Q: How does this 67-residue minibinder sit on its target, a GAF domain-containing protein from Burkholderiales?

Target: MTLEQKLDRLAQAAHALGRAKDAEARWSEISRVAESVLGYSLLTGLVYLKEQRLMRRIFSSDETVSPLGGFKATGKGPWSTRVLEQGLPYVGSDEADIRSVFSESEMLIDRGLHSVLNLPVCCEGNVIGSLNLLDRRHAYDHLDERVMNLFAGICAPTFMLAHEAERGAAAELDASKLDSV

Starting binder: RIEELVERFDGVTEEEVEELAAELAAKIAFEDNPEADDALVEVTDEQARLLLSEGFWDQIEEALEER

Co-folded model of the target and the binder:
């Protein structure tokens, strides 16, 4: 696929995302265009709750590998600094890199997931979530940054809606506990 | 919540509140595995509940009140 074809697919996806009526439709389009222009064996989307340094999985292309609703904590190390604080993508090229990012690394490796793109999604200068694409070894070594950046950009509204929903759900839980004396 | 605390406590910066929150979050999430604090680590539902609770913010407020 040429660069022009990839950019055309992303333009079509951006239009379709604006017309999508719910989260299921938005993630269907995101997963379709991600496969087309980047490729993956596994795609996940996680919302980042910066104040608690907590991520929650809100989309998975394979729930037998990565189920919805799982929580992940983030540390202060080089990966979190790069991806969550600086808003820069991370590419892990092989199994050693997978082990450095994911606590569940051996399960991922056993399923042939030997490389990763962690792509932060930003709003107002802050990371609000990440797209995580996993595939065979070295799948993301030669990314075109224009394709990657545009893909992250067209996903931002989906993450803004999901991020607000996660903050709202947390606030409602606290209120219900206060009422139940 | 960070913005609310900065507004409520005179002389407190967002960075100071963020550092307190990050320290408490790390204590909750990595108490059983301090070596895994620089990557993505699965947490239990109980750890997630603590991080999302009002008690999390109550402890940060207590630390700010002591300054």
């Amino acid at each position: 696929m040429t660069l022009e074809q990839k950019l055309d697919r992303l333009a079509q996806a951006a239009h379709a995302l604006g017309r999508a009526k719910d989260a299921e439709a938005r993630w269907s389009e995101i997963s379709r265009v991600a496969e087309s222009v980047l490729g993956y064996s596994l795609l996940t989307g996680l919302v980042y709750l910066k104040e608690q340094r907590l991520m929650r999985r809100i989309f998975s292309s394979d729930e037998t590998v990565s189920p919805l609703g799982g929580f992940k904590a983030t540390g202060k190390g080089p990966w979190s600094t790069r991806v969550l604080e600086q808003g820069l993508p991370y590419v892990g090229s092989d199994e050693a890199d997978i082990r450095s990012v994911f606590s569940e690394s051996e399960m991922l490796i056993d399923r042939g997931l030997h490389s990763v793109l962690n792509l932060p999604v930003c709003c107002e200068g802050n990371v609000i979530g990440s797209l995580n694409l996993l595939d065979r070894r070295h799948a993301y070594d030669h990314l075109d940054e224009r394709v990657m950046n545009l893909f992250a950009g067209i996903c931002a509204p989906t993450f803004m809606l999901a991020h607000e929903a996660e903050r709202g759900a947390a606030a409602e839980l606290d209120a219900s506990k206060l009422d139940s004396v | 919540r960070i913005e609310e605390l900065v507004e409520r406590f005179d002389g407190v910066t967002e960075e100071e509140v963020e550092e307190l929150a990050a320290e408490l979050a790390a204590k909750i999430a990595f108490e059983d595995n301090p070596e895994a604090d620089d990557a993505l680590v699965e947490v239990t539902d109980e750890q997630a509940r603590l991080l999302l609770s009002e008690g999390f913010w109550d402890q940060i407020e207590e630390a700010l009140e002591e300054r």

A: The structures are predictions, and every effect on binding is judged from them, not measured. The binder's Val41 and Val43 pair backbones with target Ala73 and Phe71, while its Glu42 forms a salt bridge with target Arg57. Its Leu40 lies against target Trp79, and Ala48, Leu51 and Leu52 in its third helix cover target Leu54 and Phe71.

Q: Is binding better with valine in place of Ala25 and methionine in place of Leu51?

A: Better, the predictions say, so both carry forward. In the binder's second helix, Val25 rests on target Arg53, which alanine only grazes. Met51 keeps target Leu54 and trades target Gln52 for Ala73. Extra nonpolar reach may help at either site.

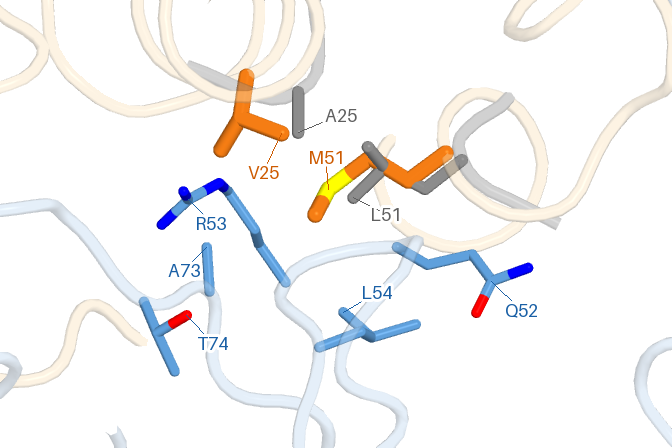
Methionine in place of Leu51 and valine in place of Ala25, near target Arg53, Leu54 and Ala73, with old side chains gray, new ones orange and target residues blue. The close-ups each come from a single predicted structure, whose polar contacts are dashed; a bond that most other predictions lack is treated as absent in the text.

Q: Any benefit from tyrosine in place of Glu35 and asparagine in place of Asp37?

A: No predicted benefit or harm, so neither stays. In the binder's loop, Tyr35 gains target Lys76, but Asn37 loses aspartate's packing on target Gly77 and Pro78, and the bridge to target Arg57 goes. Gains and losses may cancel.

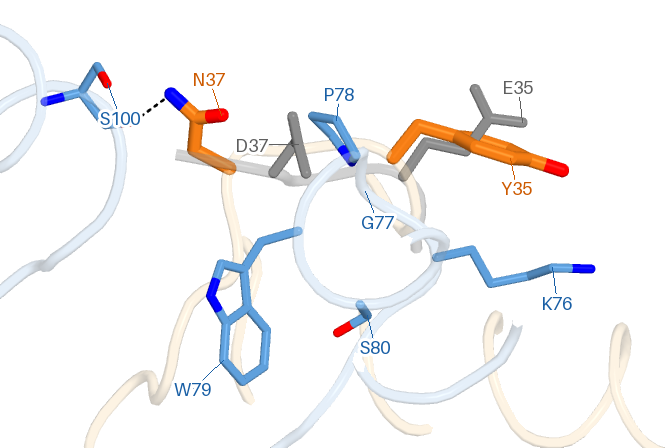
Asparagine in place of Asp37 and tyrosine in place of Glu35, near target Lys76 and Pro78.

Q: Would glutamate in place of Ile2 and isoleucine in place of Ala48 help or hurt?

A: Hurt, as modelled, and the candidate has no reliable placement. Beforehand, Ile2 touches target Glu51, which glutamate might repel. Ala48 sits against target Leu54 and Phe71, where isoleucine may be too bulky.

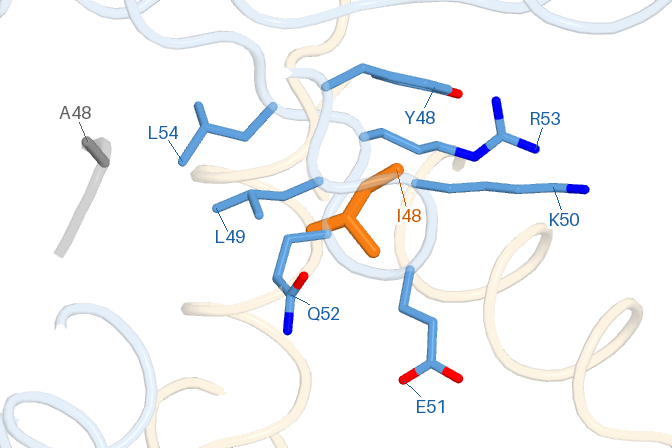
Isoleucine in place of Ala48, overlaid on the earlier pose near target Leu54.

Q: With alanine in place of Glu54 and serine in place of Gly55, how would the binder fare?

A: Likely on par with the best design so far, which stays. Ala54, in the binder's fourth helix, removes a like charge near target Asp174 and keeps the backbone hydrogen bond to it, suggesting that the repulsion costs little. Binder position 55 makes no lasting contact either way.

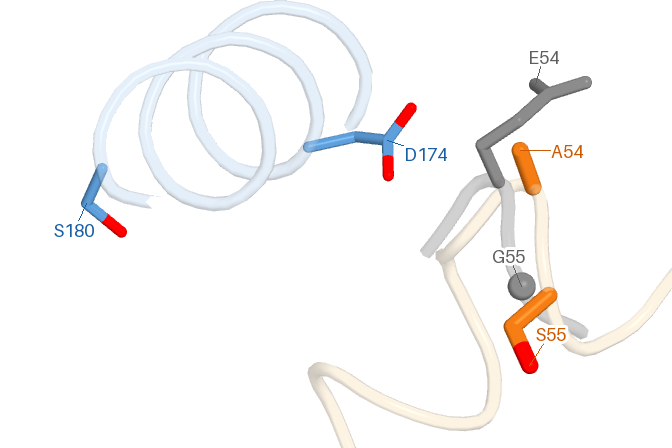
Alanine in place of Glu54 and serine in place of Gly55, near target Asp174.

Q: Is binding better with aspartate in place of Glu35 and leucine in place of Val43?

A: No, it is predicted to be worse. Neither acid at 35 holds the target. Leu43 keeps valine's contacts and adds target Lys72, but binder Ala48 loses target Leu54. The longer side chain may nudge the third helix away.

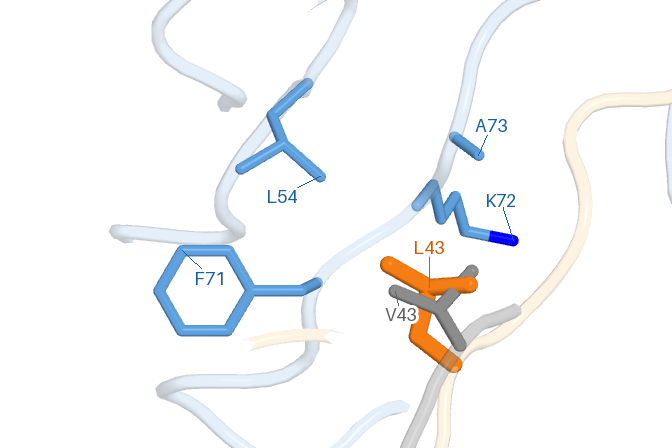
Leucine in place of Val43, near target Phe71, Lys72 and Ala73.

Q: Any benefit from arginine in place of Glu18 and isoleucine in place of Leu52?

A: None. The pair is a predicted liability and leaves the pose uncertain. Leu52 lies on target Gln52, Leu54 and Ala170, where branching nearer the backbone may fit poorly. Glu18 skims target Lys50 and Arg53, which could repel arginine.

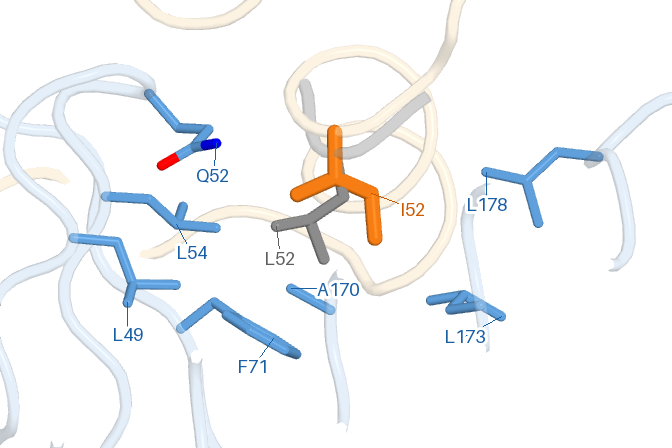
Isoleucine in place of Leu52, near target Gln52, Leu54 and Ala170.

Q: Would proline in place of Asp37 and glutamate in place of Met51 help or hurt?

A: Hurt badly, by prediction, with no dependable pose. Glutamate would put a charge where methionine meets nonpolar target Leu54 and Ala73. Proline might also distort the binder's loop where aspartate meets target Gly77 and Pro78.

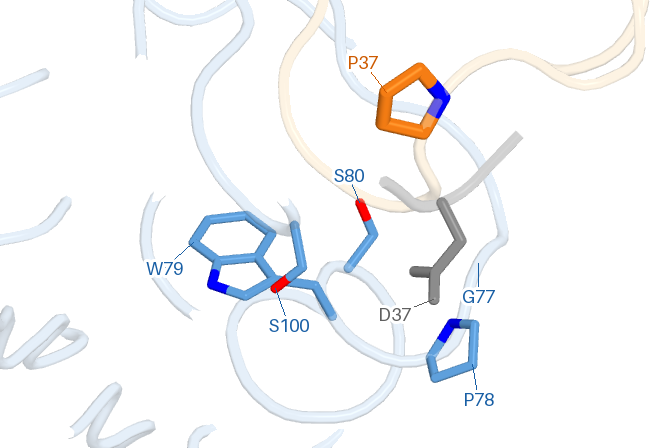
Proline in place of Asp37, overlaid on the earlier pose near target Gly77 and Pro78.

Q: How would the binder fare with lysine in place of Glu42 and valine in place of Leu52?

A: Likely far worse, and its placement is uncertain. Glu42 pairs with target Arg57 and Lys72, so lysine would face two positive charges. Valine may also fall short of leucine's reach to target Leu54.

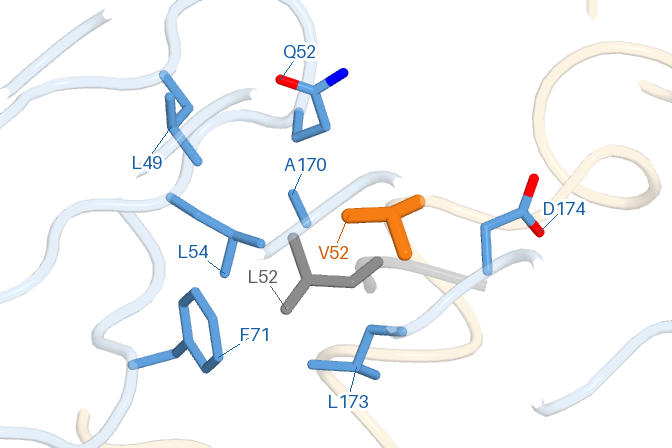
Valine in place of Leu52, near target Leu54 and Ala170.

Q: Is binding better with serine in place of Asp37 and phenylalanine in place of Met51?

A: No, it is modelled as worse. Ser37 swaps aspartate's packing for a backbone hydrogen bond with target Lys76. Phe51 keeps target Leu54 but loses target Ala73, and binder Ala48 comes off that leucine. A rigid ring may fit less well than a flexible chain.

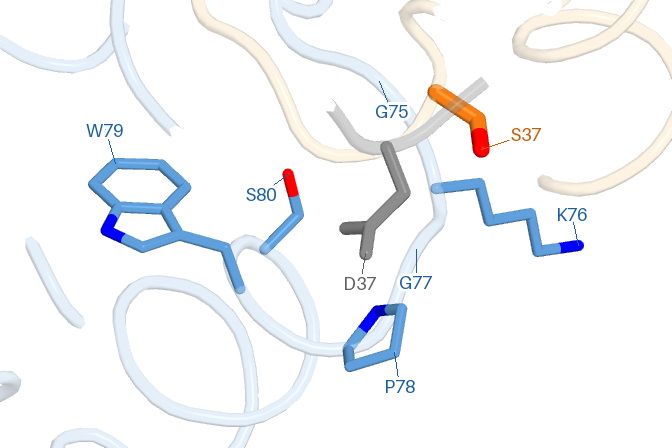
Serine in place of Asp37, near target Lys76, Gly77 and Pro78.

Q: Any benefit from glutamate in place of Ala36 and tyrosine in place of Ala48?

A: None. The predicted loss is large, with no trustworthy pose. Ala36 only brushes the target, whereas Ala48 nestles against target Leu54 and Phe71. Crowding there would fit both tyrosine and the earlier isoleucine, though neither change is isolated.

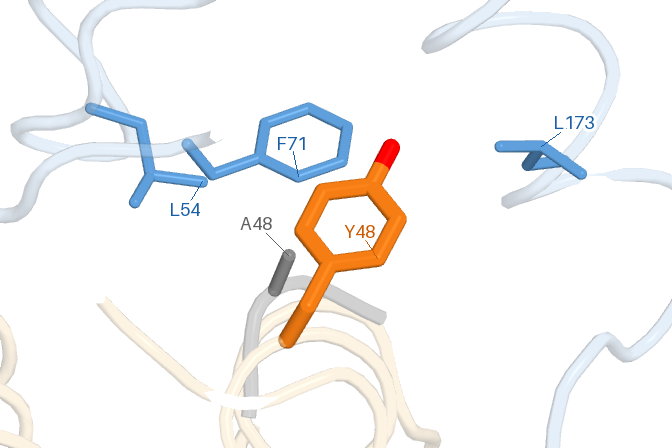
Tyrosine in place of Ala48, near target Leu54 and Phe71.

Q: Would leucine in place of Asp37 and proline in place of Leu40 help or hurt?

A: Help, as computed, and both carry forward. Position 37 moves from target Gly77 and Pro78 to target Ser100, Val101 and Phe102. Pro40 gives up leucine's backbone hydrogen bonds but stays on target Lys72, Thr74 and Trp79. Binder Asp38 gains hydrogen bonds to the backbone of target Gly77 and Trp79, so the loop may settle into a better shape.

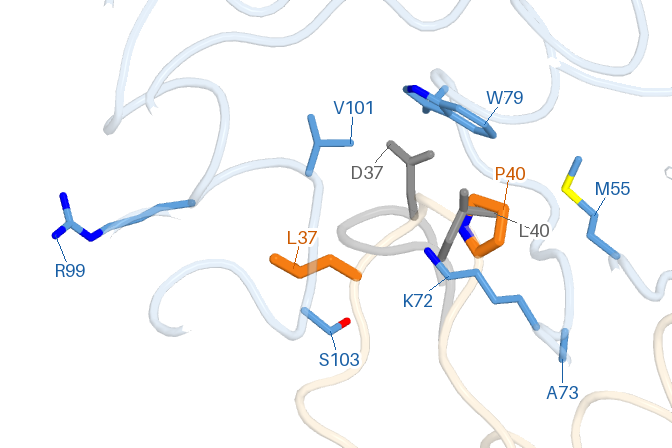
Proline in place of Leu40 and leucine in place of Asp37, near target Lys72, Trp79 and Val101.

Q: How would the binder fare with proline in place of Ala39?

A: Likely better, making this the best design so far. Pro39 rests on target Ser100 and Val101, without alanine's backbone bond to the latter. Binder Pro34 gains a backbone bond with target Lys76, and binder Leu37 shifts to target Ala73, Thr74 and Gly75. Proline restricts the backbone, which plausibly favors this arrangement.

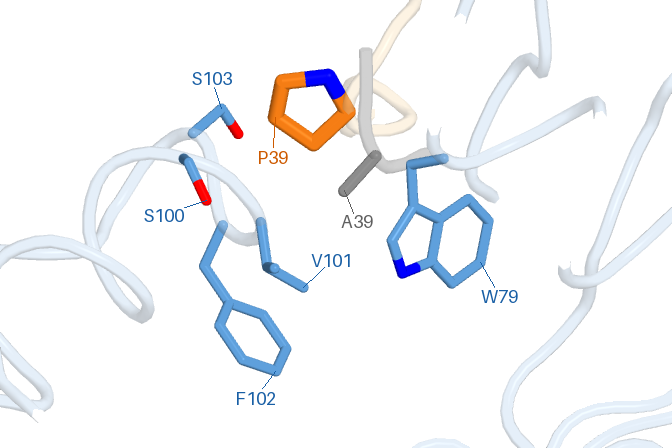
Proline in place of Ala39, near target Trp79, Ser100 and Val101.

Q: Is binding better with threonine in place of Leu37?

A: No, it is predicted to be far worse. Threonine loses leucine's packing and its backbone bond with target Gly75, and binder Pro34 lets go of target Lys76. This lone change suggests that the reshaped loop needs a larger nonpolar anchor here.

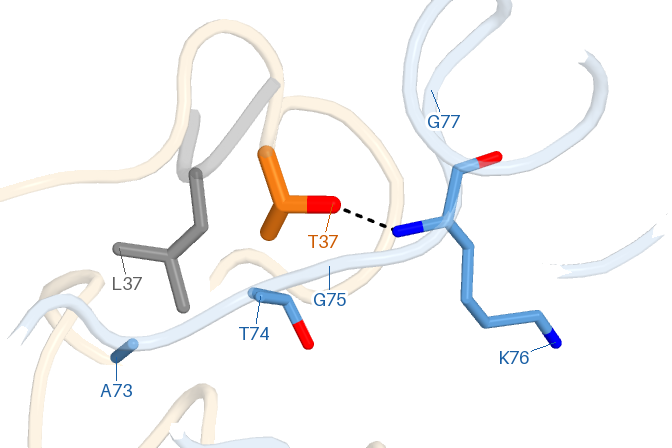
Threonine in place of Leu37, near target Ala73, Thr74 and Gly75.

Q: Any benefit from alanine in place of Leu37 and serine in place of Asp38?

A: None, the pair is an expected liability. Alanine gives up leucine's hold on target Ala73 through Gly75, and serine loses aspartate's hydrogen bonds to target Trp79 and Ser80. Both may be too short.

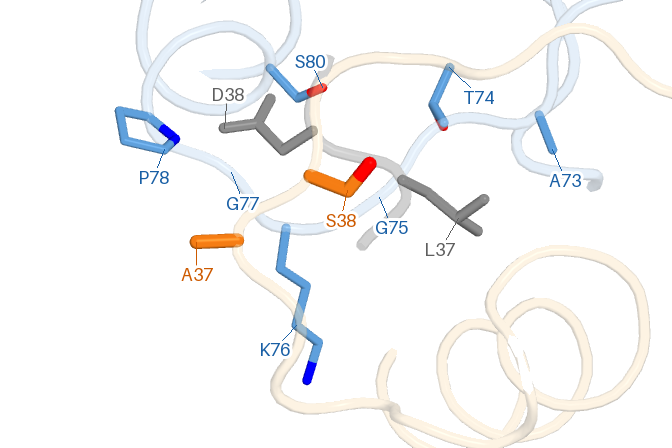
Serine in place of Asp38 and alanine in place of Leu37, near target Gly75, Gly77 and Ser80.

Q: Would alanine in place of Ser53 help or hurt?

A: Hurt, by prediction. The serine, between the binder's last two helices, only grazes target Asp174, and alanine makes no stable contact. The contacts do not explain the loss.

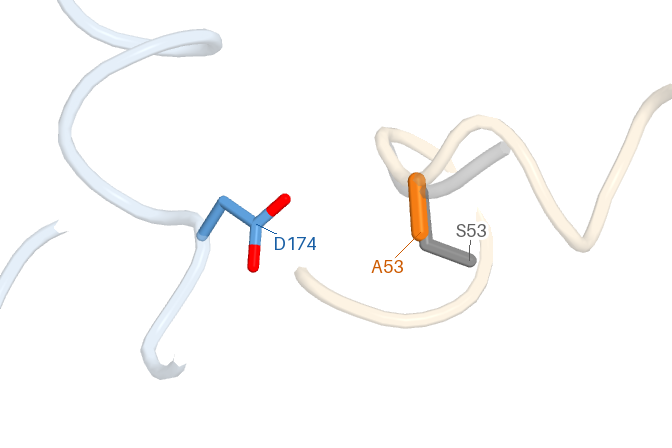
Alanine in place of Ser53, near target Asp174.

Q: How would the binder fare with arginine in place of Pro40 and phenylalanine in place of Trp57?

A: Likely far worse. Arg40 brings a positive charge beside target Lys72, and binder Glu42 loses its bridge to target Arg57. Phe57 touches target Glu51 as tryptophan does, so repulsion and a looser loop are the likelier causes.

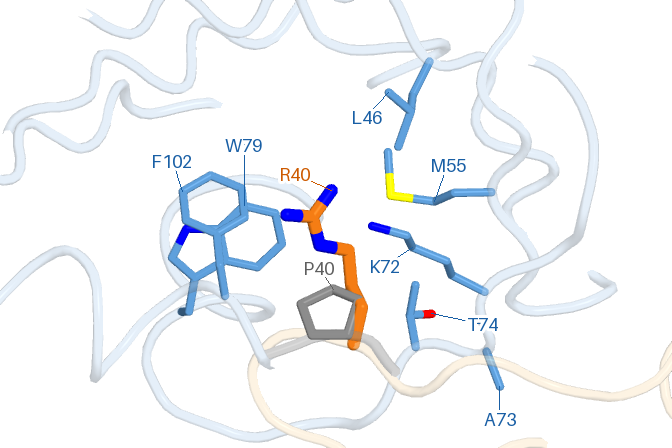
Arginine in place of Pro40, near target Met55, Lys72 and Trp79.

Q: Is binding better with glycine in place of Phe30 and alanine in place of Glu35?

A: Better, yes, as predicted, and both stay. Before and after, binder position 30 has no lasting target contact and 35 only skims target Lys76, so the contacts leave this gain unexplained.

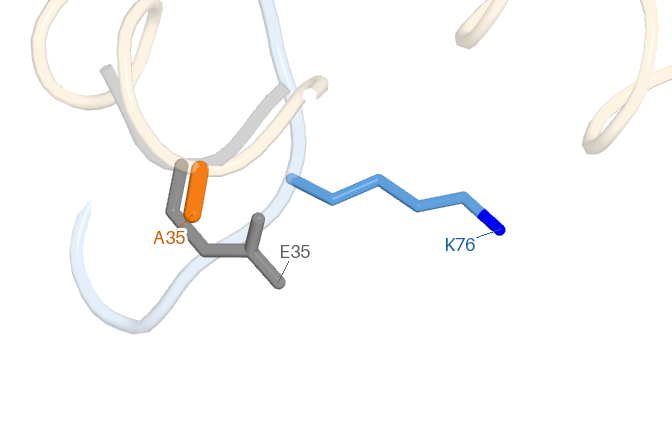
Alanine in place of Glu35, near target Lys76.

Q: Which design is best overall?

A: That last candidate, which has a confidently modelled interface and is predicted to bind far better than the start. It carries Val25, Gly30, Ala35, Leu37, Pro39, Pro40 and Met51.

Final binder: RIEELVERFDGVTEEEVEELAAELVAKIAGEDNPAALDPPVEVTDEQARLMLSEGFWDQIEEALEER

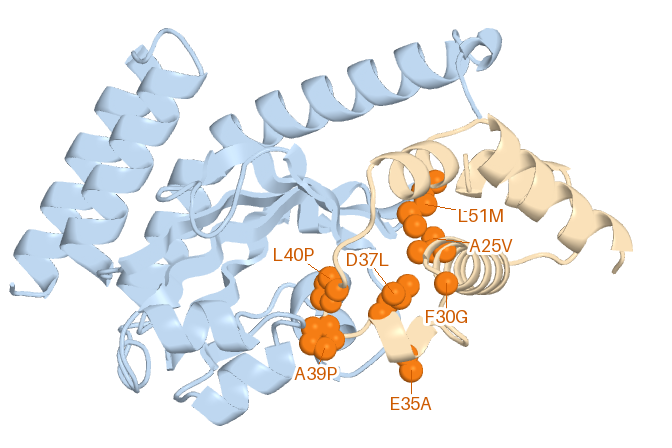
The final complex, with the target pale blue, the binder pale orange and side chains that differ from the start as orange spheres.

Q: What does this target want from a binder?

A: The predictions favor a firmly shaped loop along target Phe71 through Ser80. On the binder, that means nonpolar leucine at 37, hydrogen-bonding aspartate at 38, prolines at 39 and 40, backbone pairing through Val41 and Val43, and an acid at 42 facing target Arg57. Around target Leu54, Phe71 and Ala73, they favor small Ala48, flexible Met51 and nonpolar Leu52 on the binder, followed by Ser53.

They disfavor a small or polar replacement for binder Leu37. Less certainly, since these changes come in pairs, they also disfavor positive charge at binder positions 40 and 42, extra bulk at 43 and 48, an acid or ring at 51, and branching near the backbone at 52.